# Side-chain changes in a minibinder for a PRC-barrel protein

The target is a PRC-barrel domain-containing protein from Sporichthya, possibly a single domain of it.

Target sequence: MRITDARHRPVVATGSAETVGRVDGFLIEAEAARITGLRIEVDGSSTVLPWDKVGAFGPDAITVTDASVLREPADLAEQRRIDPELDPIGKPAIEETGNNLGTVSDVDFDPATGALRAVITDVYELPADRLLGLGTYAMVFGDMRGLTPA

Starting binder: SEEIRQRLIGILKKQLGRRFAIYIIAEFPLTDEEIKELMEEAKELAKEYSKEELREIFLKFIKKIRQ

The predicted pose of the binder on its target:
């Protein structure tokens, strides 16, 4: 599943069928190549949906048991990761050797687990297991020798 | 330029460690002139400070030159 396709997806409480918010971003732990939670917009405010509280990550909606699973950031790491400046879309992809790998256009992930599969640039499809870091400027990758341009 | 960025990354990894180099790459869109200033500062300060002290000094320097 692509994060650009999943953006703005409604979050629905299963008991009420009520929309409680919409996906506004993805909390990425780069060293683990994993989505650890979602930034959810609720009436102009941002909250955290922890990945372990996602019921189903469906094509039309994300399900939760009820609105109370949405919470404030639990620690400083989550406070950093909800920052919109950490959105990977539009960032340079840079190899740790300094080589430019293109501009990030999308990220592919497994909706069952939150594991990242690939980072898509205008030049390459980068394997997510090569991801080393994500900052306010760029995504950083390990050795990409043998990659084929997308 | 990629060549000048590659030289900076090599110096940062050797002097300050791989994780710090990754952090600098990920956080800062450094210009060629900023990279040259940072490399020159790194050589002078590496003579007198520990790695931890040097990381803090470089972060302050980067923030100063980018203001």
């Amino acid at each position: 599943m692509r994060i650009t396709d999943a953006r703005h997806r409604p979050v629905v409480a299963t008991g009420s069928a009520e929309t409680v918010g919409r996906v506004d971003g993805f909390l990425i732990e780069a060293e683990a190549a994993r989505i650890t939670g979602l930034r959810i917009e609720v009436d102009g405010s941002s909250t955290v949906l922890p990945w372990d509280k996602v019921g189903a990550f469906g094509p039309d909606a994300i399900t939760v048991t009820d609105a109370s699973v949405l919470r404030e950031p639990a620690d400083l790491a989550e406070q950093r990761r909800i920052d919109p400046e950490l959105d990977p879309i539009g960032k340079p992809a840079i190899e740790e050797t300094g080589n430019n790998l293109g501009t990030v256009s999308d990220v592919d992930f497994d909706p069952a687990t939150g594991a990242l599969r690939a980072v898509i640039t205008d030049v390459y499809e980068l394997p997510a297991d090569r991801l080393l870091g994500l900052g306010t400027y760029a995504m950083v990758f390990g050795d990409m020798r043998g990659l084929t341009p997308a | 330029s990629e060549e000048i960025r590659q030289r900076l990354i090599g110096i940062l990894k050797k002097q300050l460690g791989r994780r710090f180099a990754i952090y600098i790459i990920a956080e800062f869109p450094l210009t060629d002139e900023e990279i040259k200033e940072l490399m020159e500062e790194a050589k002078e300060l590496a003579k007198e400070y520990s790695k931890e002290e040097l990381r803090e000094i470089f972060l302050k320097f980067i923030k100063k030159i980018r203001q």

Every structure here is a computer model, and every effect on binding is predicted from those models rather than measured.

## Step 1: Positions 2, 6, 22 and 25

The binder takes arginine in place of Glu2, leucine in place of Gln6, phenylalanine in place of Ile22 and tryptophan in place of Ile25. In its first helix, Glu2 and Gln6 hydrogen-bond to the target's Asn100 backbone and Asn99, respectively. In its second, Ile22 rests against target Leu132 and Val140, and Ile25 against Ile94, Glu96 and Val140.

Predicted binding is far weaker, so the starting design remains the parent, the best so far on which each step builds. No reliable binding arrangement emerges. The aromatic rings may crowd the hydrophobic patch, though lost hydrogen bonds could also matter.

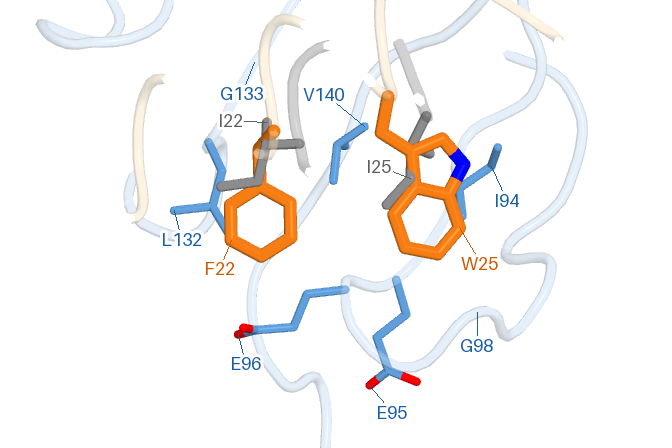
Tryptophan in place of Ile25 and phenylalanine in place of Ile22 near target Ile94, Leu132 and Val140, with old side chains gray, new ones orange and target residues blue. Throughout, dashed lines are the polar contacts of just the one model drawn; the text follows the consensus of the predictions, so the two can differ.

## Step 2: Position 6

The only change is lysine in place of Gln6, which touches target Gly98 and hydrogen-bonds to Asn99.

This is predicted to improve binding, and the variant becomes the parent. Lys6 keeps both interactions and also packs against Asn99. Its longer chain probably lies along the target loop while its tip still donates a hydrogen bond.

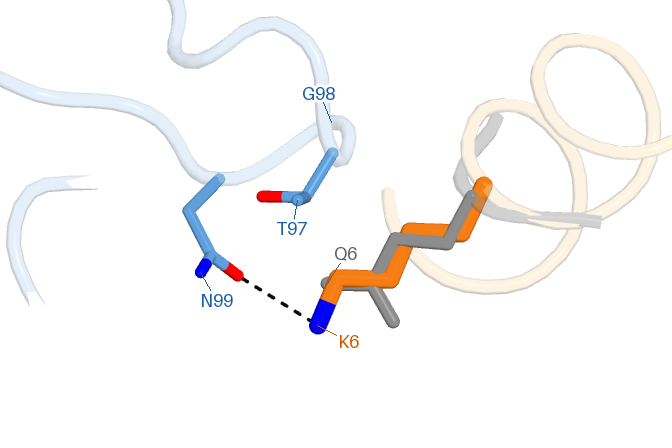
Lysine in place of Gln6 beside target Gly98 and Asn99.

## Step 3: Positions 5, 13, 18 and 25

Threonine goes in place of both Arg5 and Ile25, and glutamate in place of both Lys13 and Arg18. Arg5 grazes target Ile94 and Gly98, Ile25 sits on the hydrophobic patch, and Lys13 and Arg18 form salt bridges with target Glu96.

The calculation strongly disfavors the set, which is dropped. The binder's position becomes uncertain. Repulsion between the new glutamates and Glu96 is a plausible cause, as is the smaller, more polar side chain at 25.

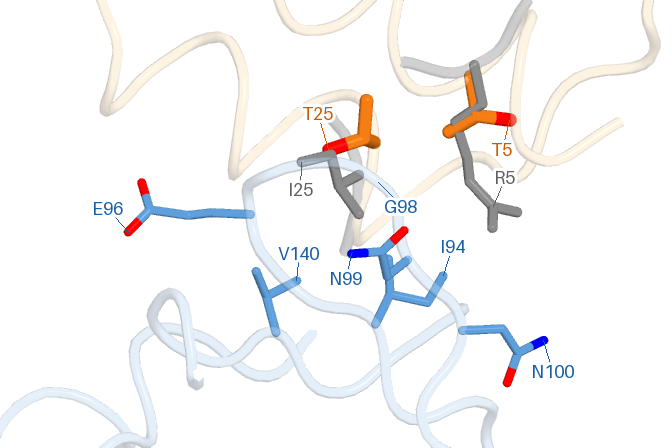
Threonine in place of Ile25 and Arg5 near target Ile94, Gly98 and Val140, with the variant overlaid on the parent's pose.

## Step 4: Positions 18, 22, 25 and 26

This step puts leucine in place of Arg18, methionine in place of Ile22, alanine in place of Ile25 and aspartate in place of Ala26. Arg18 pairs with target Glu96, and the isoleucines share Val140. Ala26 makes backbone-to-backbone hydrogen bonds with target Thr136, Tyr137 and Ala138.

The result is computed to be very unfavorable, and the parent stands. With no dependable model of the complex, we can only suspect the lost salt bridge, thinner packing at 25 or the charge at 26.

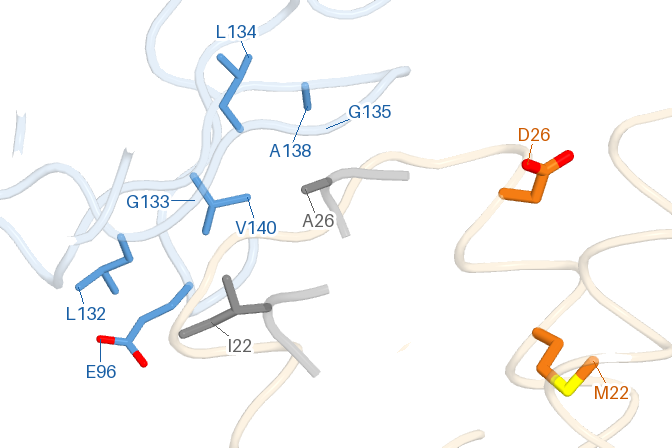
Methionine in place of Ile22 and aspartate in place of Ala26 near target Leu132, Gly135 and Val140, superimposed on the parent's pose.

## Step 5: Positions 2, 6, 18 and 27

Here we have phenylalanine in place of Glu2, serine in place of Lys6, and methionine in place of both Arg18 and Glu27. The first three original residues engage target Asn100, Asn99 and Glu96, respectively. Glu27 forms a salt bridge with target Arg80 and hydrogen-bonds to Thr136.

These changes are predicted to impair binding severely and are discarded. The model finds no convincing placement, perhaps because methionine can replace neither salt bridge.

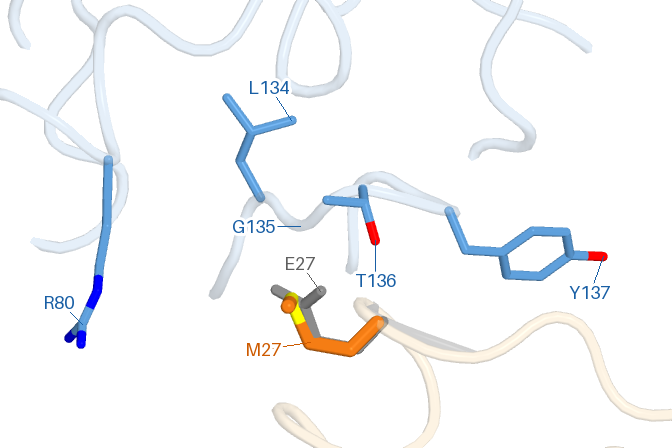
Methionine in place of Glu27 near target Arg80 and Thr136.

## Step 6: Positions 29, 38, 48 and 65

The variant has lysine in place of both Pro29 and Glu48, alanine in place of Leu38 and leucine in place of Ile65. Only Pro29, in the loop after the second helix, steadily touches the target, at Tyr137.

Predicted binding is stronger, making this the new parent. Lys29 still lies against Tyr137, and the binder's Arg5 now packs on target Ile94. Lysine suits an aromatic neighbor, but the other changes could act through the binder's fold or charge, so the credit belongs to the group.

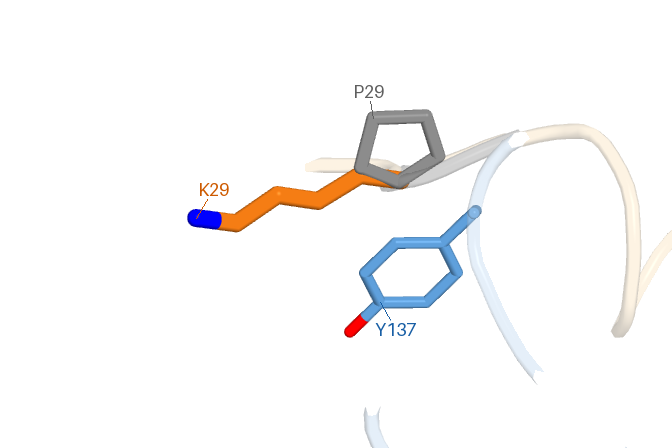
Lysine in place of Pro29 beside target Tyr137.

## Step 7: Position 29

Next comes methionine in place of Lys29, the binder's contact with target Tyr137.

The change is disfavored by the calculation, so lysine stays. Met29 also touches Tyr137, but binder Arg5 loses its packing on target Ile94. Since both proline and methionine reach the ring, contact alone seems insufficient, and lysine's positive charge may help.

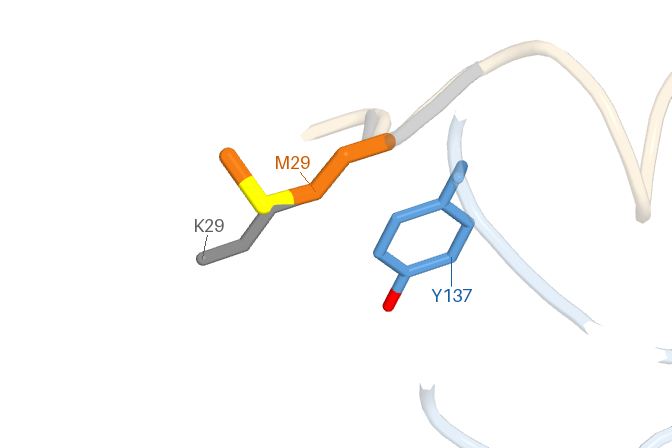
Methionine in place of Lys29 beside target Tyr137.

## Step 8: Position 26

Consider methionine in place of Ala26, whose backbone bonds to target Thr136, Tyr137 and Ala138.

Predicted binding is essentially unchanged, and alanine is retained. Met26 preserves those bonds and adds contacts with target Gly133, Leu134 and Gly135. There appears to be room for a flexible side chain, but little reward for filling it.

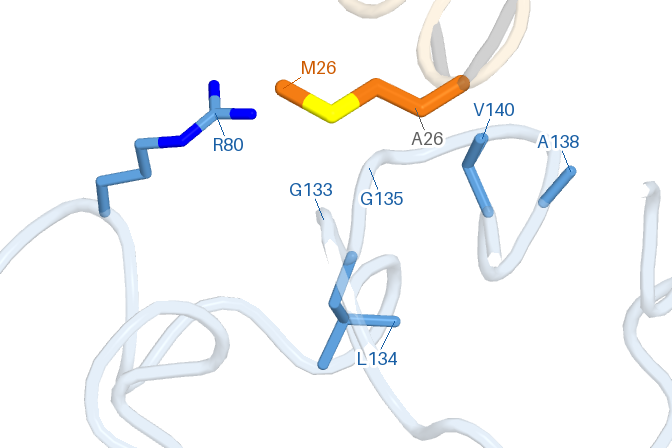
Methionine in place of Ala26 near target Gly133, Leu134 and Gly135.

## Step 9: Positions 2, 5, 18 and 26

The changes are arginine in place of Glu2, leucine in place of Arg5, methionine in place of Arg18 and lysine in place of Ala26. Glu2 and Arg5 hydrogen-bond to the target backbone at Asn100 and Gly98, respectively. Arg18 pairs with target Glu96, and Ala26 holds the Thr136 loop.

The combination is computed to be highly unfavorable and goes no further. No trustworthy interface forms. Losing the polar contacts of both arginines may contribute; size alone at 26 is less likely, since methionine fits.

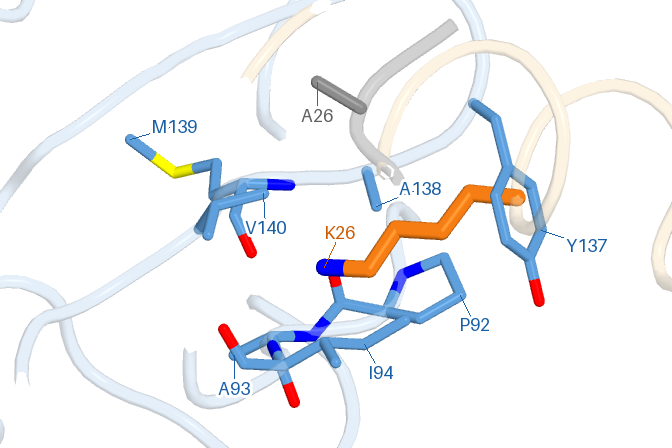
Lysine in place of Ala26 near target Tyr137, Ala138 and Val140, overlaid on the parent's pose.

## Step 10: Positions 5, 25, 26 and 27

Isoleucine goes in place of both Arg5 and Ala26, histidine in place of Ile25 and phenylalanine in place of Glu27. Arg5 and Ile25 share target Ile94, while Ala26 and Glu27 bond to the Thr136 loop, with Glu27 also reaching Arg80.

Predicted binding is much weaker, and the parent is kept. The docking is too uncertain to read contacts from. A polar ring on the hydrophobic patch and the loss of Glu27's charge are both plausible causes.

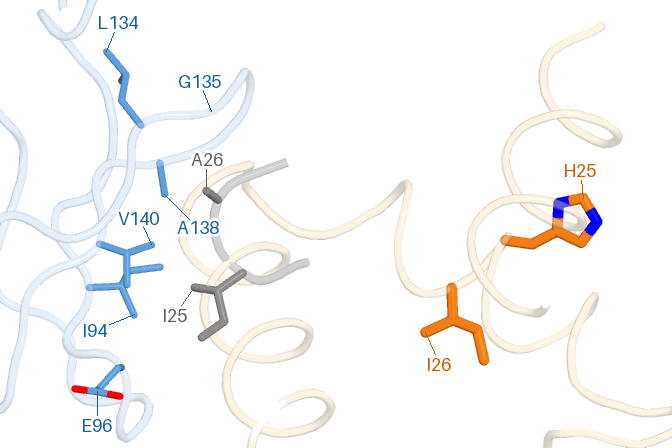
Histidine in place of Ile25 and isoleucine in place of Ala26 near target Ile94, Gly135 and Val140, shown on the parent's pose.

## Step 11: Position 54

This step puts glycine in place of Leu54, a residue of the binder's fourth helix with no lasting target contact.

The calculation favors the change, and it enters the parent. Gly54 makes no lasting contact either, and glycine usually destabilizes helices, so the interface offers no explanation.

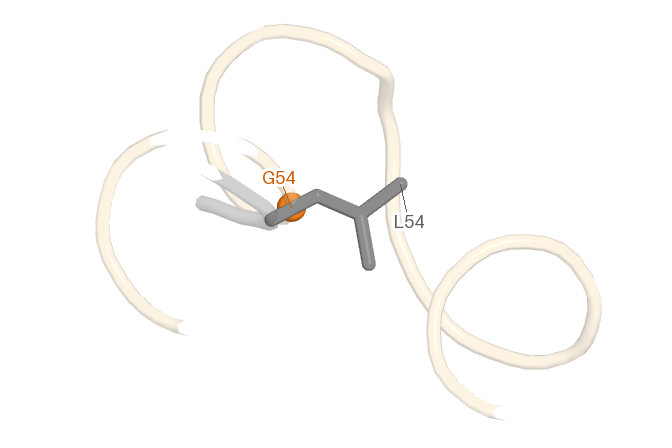
Glycine in place of Leu54, with no target residue close enough to draw.

## Step 12: Positions 13, 22, 26 and 27

The binder receives tyrosine in place of Lys13, methionine in place of Ile22, glycine in place of Ala26 and aspartate in place of Glu27. Lys13 pairs with target Glu96, Ile22 covers Leu132 and Val140, and Ala26 and Glu27 hold the Thr136 loop.

The set is predicted to impair binding greatly and is rejected. Tyr13 hydrogen-bonds to Glu96 but cannot form a salt bridge. Met22 gains contact with Glu96 while binder Ile25 loses it, and Gly26 keeps the backbone bonds. Asp27 still reaches target Arg80 but loses its packing on Thr136 and its hydrogen bond to that side chain. Charge at 13 and reach at 27 may both matter.

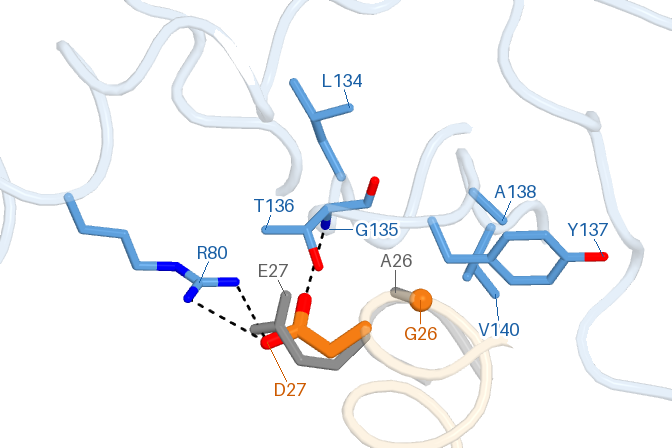
Glycine in place of Ala26 and aspartate in place of Glu27 near target Arg80, Thr136 and Tyr137.

## Step 13: Positions 2, 5, 26 and 28

Now leucine goes in place of both Glu2 and Ala26, lysine in place of Arg5 and aspartate in place of Phe28. Glu2, Arg5 and Ala26 all bond to the target backbone, while Phe28 only brushes target Tyr137.

Predicted binding is far weaker, so nothing carries forward. Leu2 and Lys5 hardly reach the target, and Asp28 stays marginal. Leu26 keeps its backbone bonds and adds packing from target Gly133 to Gly135 and on Met139 and Val140, but binder Ile22 loses Leu132. The first helix's lost hydrogen bonds may outweigh the added packing.

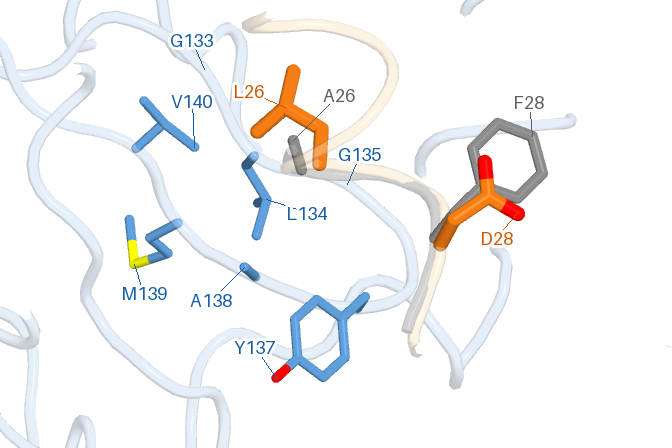
Leucine in place of Ala26 and aspartate in place of Phe28 near target Leu134, Tyr137 and Val140.

## Step 14: Positions 15, 22, 30 and 31

This variant carries leucine in place of Gln15, lysine in place of Ile22, phenylalanine in place of Leu30 and serine in place of Thr31. Only Ile22 steadily contacts the target, at Leu132 and Val140.

The outcome is computed to be unfavorable, and the parent remains. Lys22 keeps that packing and adds a salt bridge to target Glu31 and a hydrogen bond to the Leu132 backbone. Meanwhile, binder Lys13 stops packing on target Glu96. Partly burying a charge may cost more than the new bonds return, though the other changes could contribute.

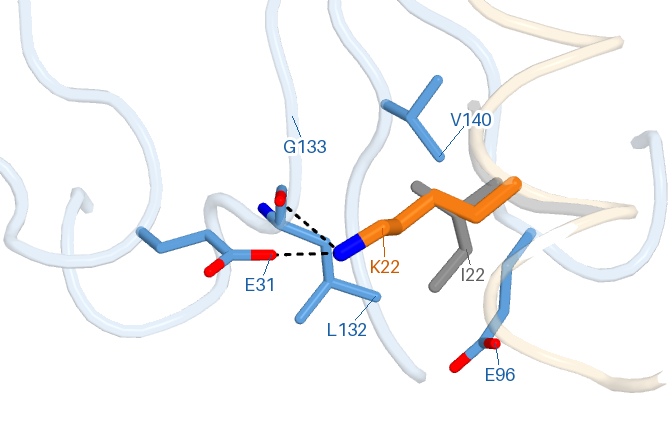
Lysine in place of Ile22 near target Glu31, Leu132 and Val140.

## Step 15: Positions 2, 9, 25 and 26

We examine arginine in place of Glu2, valine in place of both Ile9 and Ile25, and glutamate in place of Ala26. Glu2 bonds to target Asn100, Ile9 skims Glu96 through Gly98, Ile25 covers Ile94, Glu96 and Val140, and Ala26 holds the Thr136 loop.

The calculation heavily disfavors the variant, which is set aside. Arg2 merely packs on target Asn99, Val9 only grazes Glu96, and Val25 no longer reaches it. Glu26 touches target Gly133 through Gly135 but loses the Thr136 bond. Binder Arg19 gains a bond to the target's Leu132 backbone, while Lys6 and Lys13 lose some contacts. The small losses probably add up.

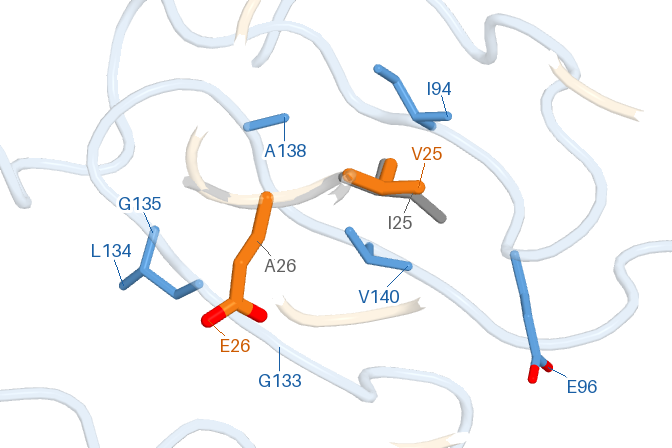
Glutamate in place of Ala26 and valine in place of Ile25 near target Ile94, Glu96, Gly135 and Val140.

## Step 16: Position 41

The change is lysine in place of Glu41, which lies in the binder's third helix without steady target contact.

Predicted binding is about the same, and glutamate stays. Lys41 also makes no steady contact, suggesting that extra positive charge does not help just anywhere.

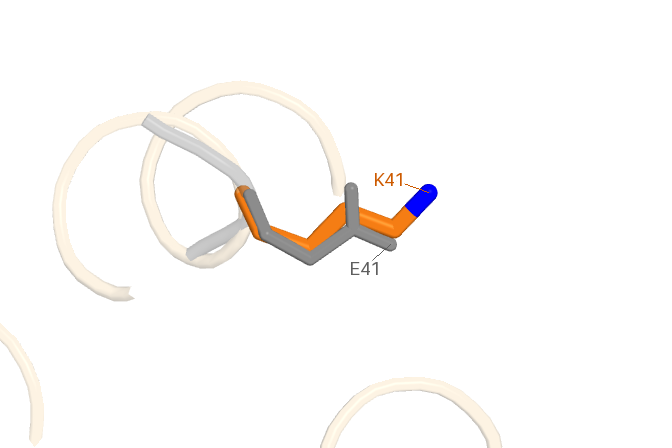
Lysine in place of Glu41, with no target residue near enough to show.

## What the target wants

The best design comes from step 11 and carries Lys6, Lys29, Ala38, Lys48, Gly54 and Leu65. Its modelled interface is confident, and its predicted binding is far stronger than the starting design's.

Final binder: SEEIRKRLIGILKKQLGRRFAIYIIAEFKLTDEEIKEAMEEAKELAKKYSKEEGREIFLKFIKKLRQ

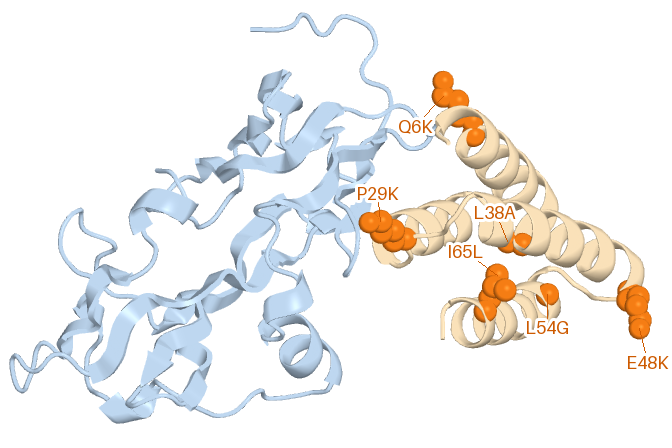
The final complex, with the target pale blue, the binder pale orange and side chains that differ from the start as orange spheres.

The predictions favor polar side chains along the binder's first helix: Glu2, Arg5 and Lys6 for the target's Gly98 to Asn100 loop. Positive Lys13 and Arg18 complement target Glu96, while the aliphatic Ile22 and Ile25 cover target Ile94, Leu132 and Val140. Binder position 26 works through its backbone, so alanine suffices. Glu27 has the charge and reach for target Arg80 and Thr136, and lysine is preferred to methionine at 29, beside target Tyr137.

The calculations discourage removing those salt bridges and hydrogen bonds, or replacing the isoleucines with rings, charges or shorter side chains. These warnings come from grouped changes, so they are less certain for any one position than the single-change results at 6, 26 and 29.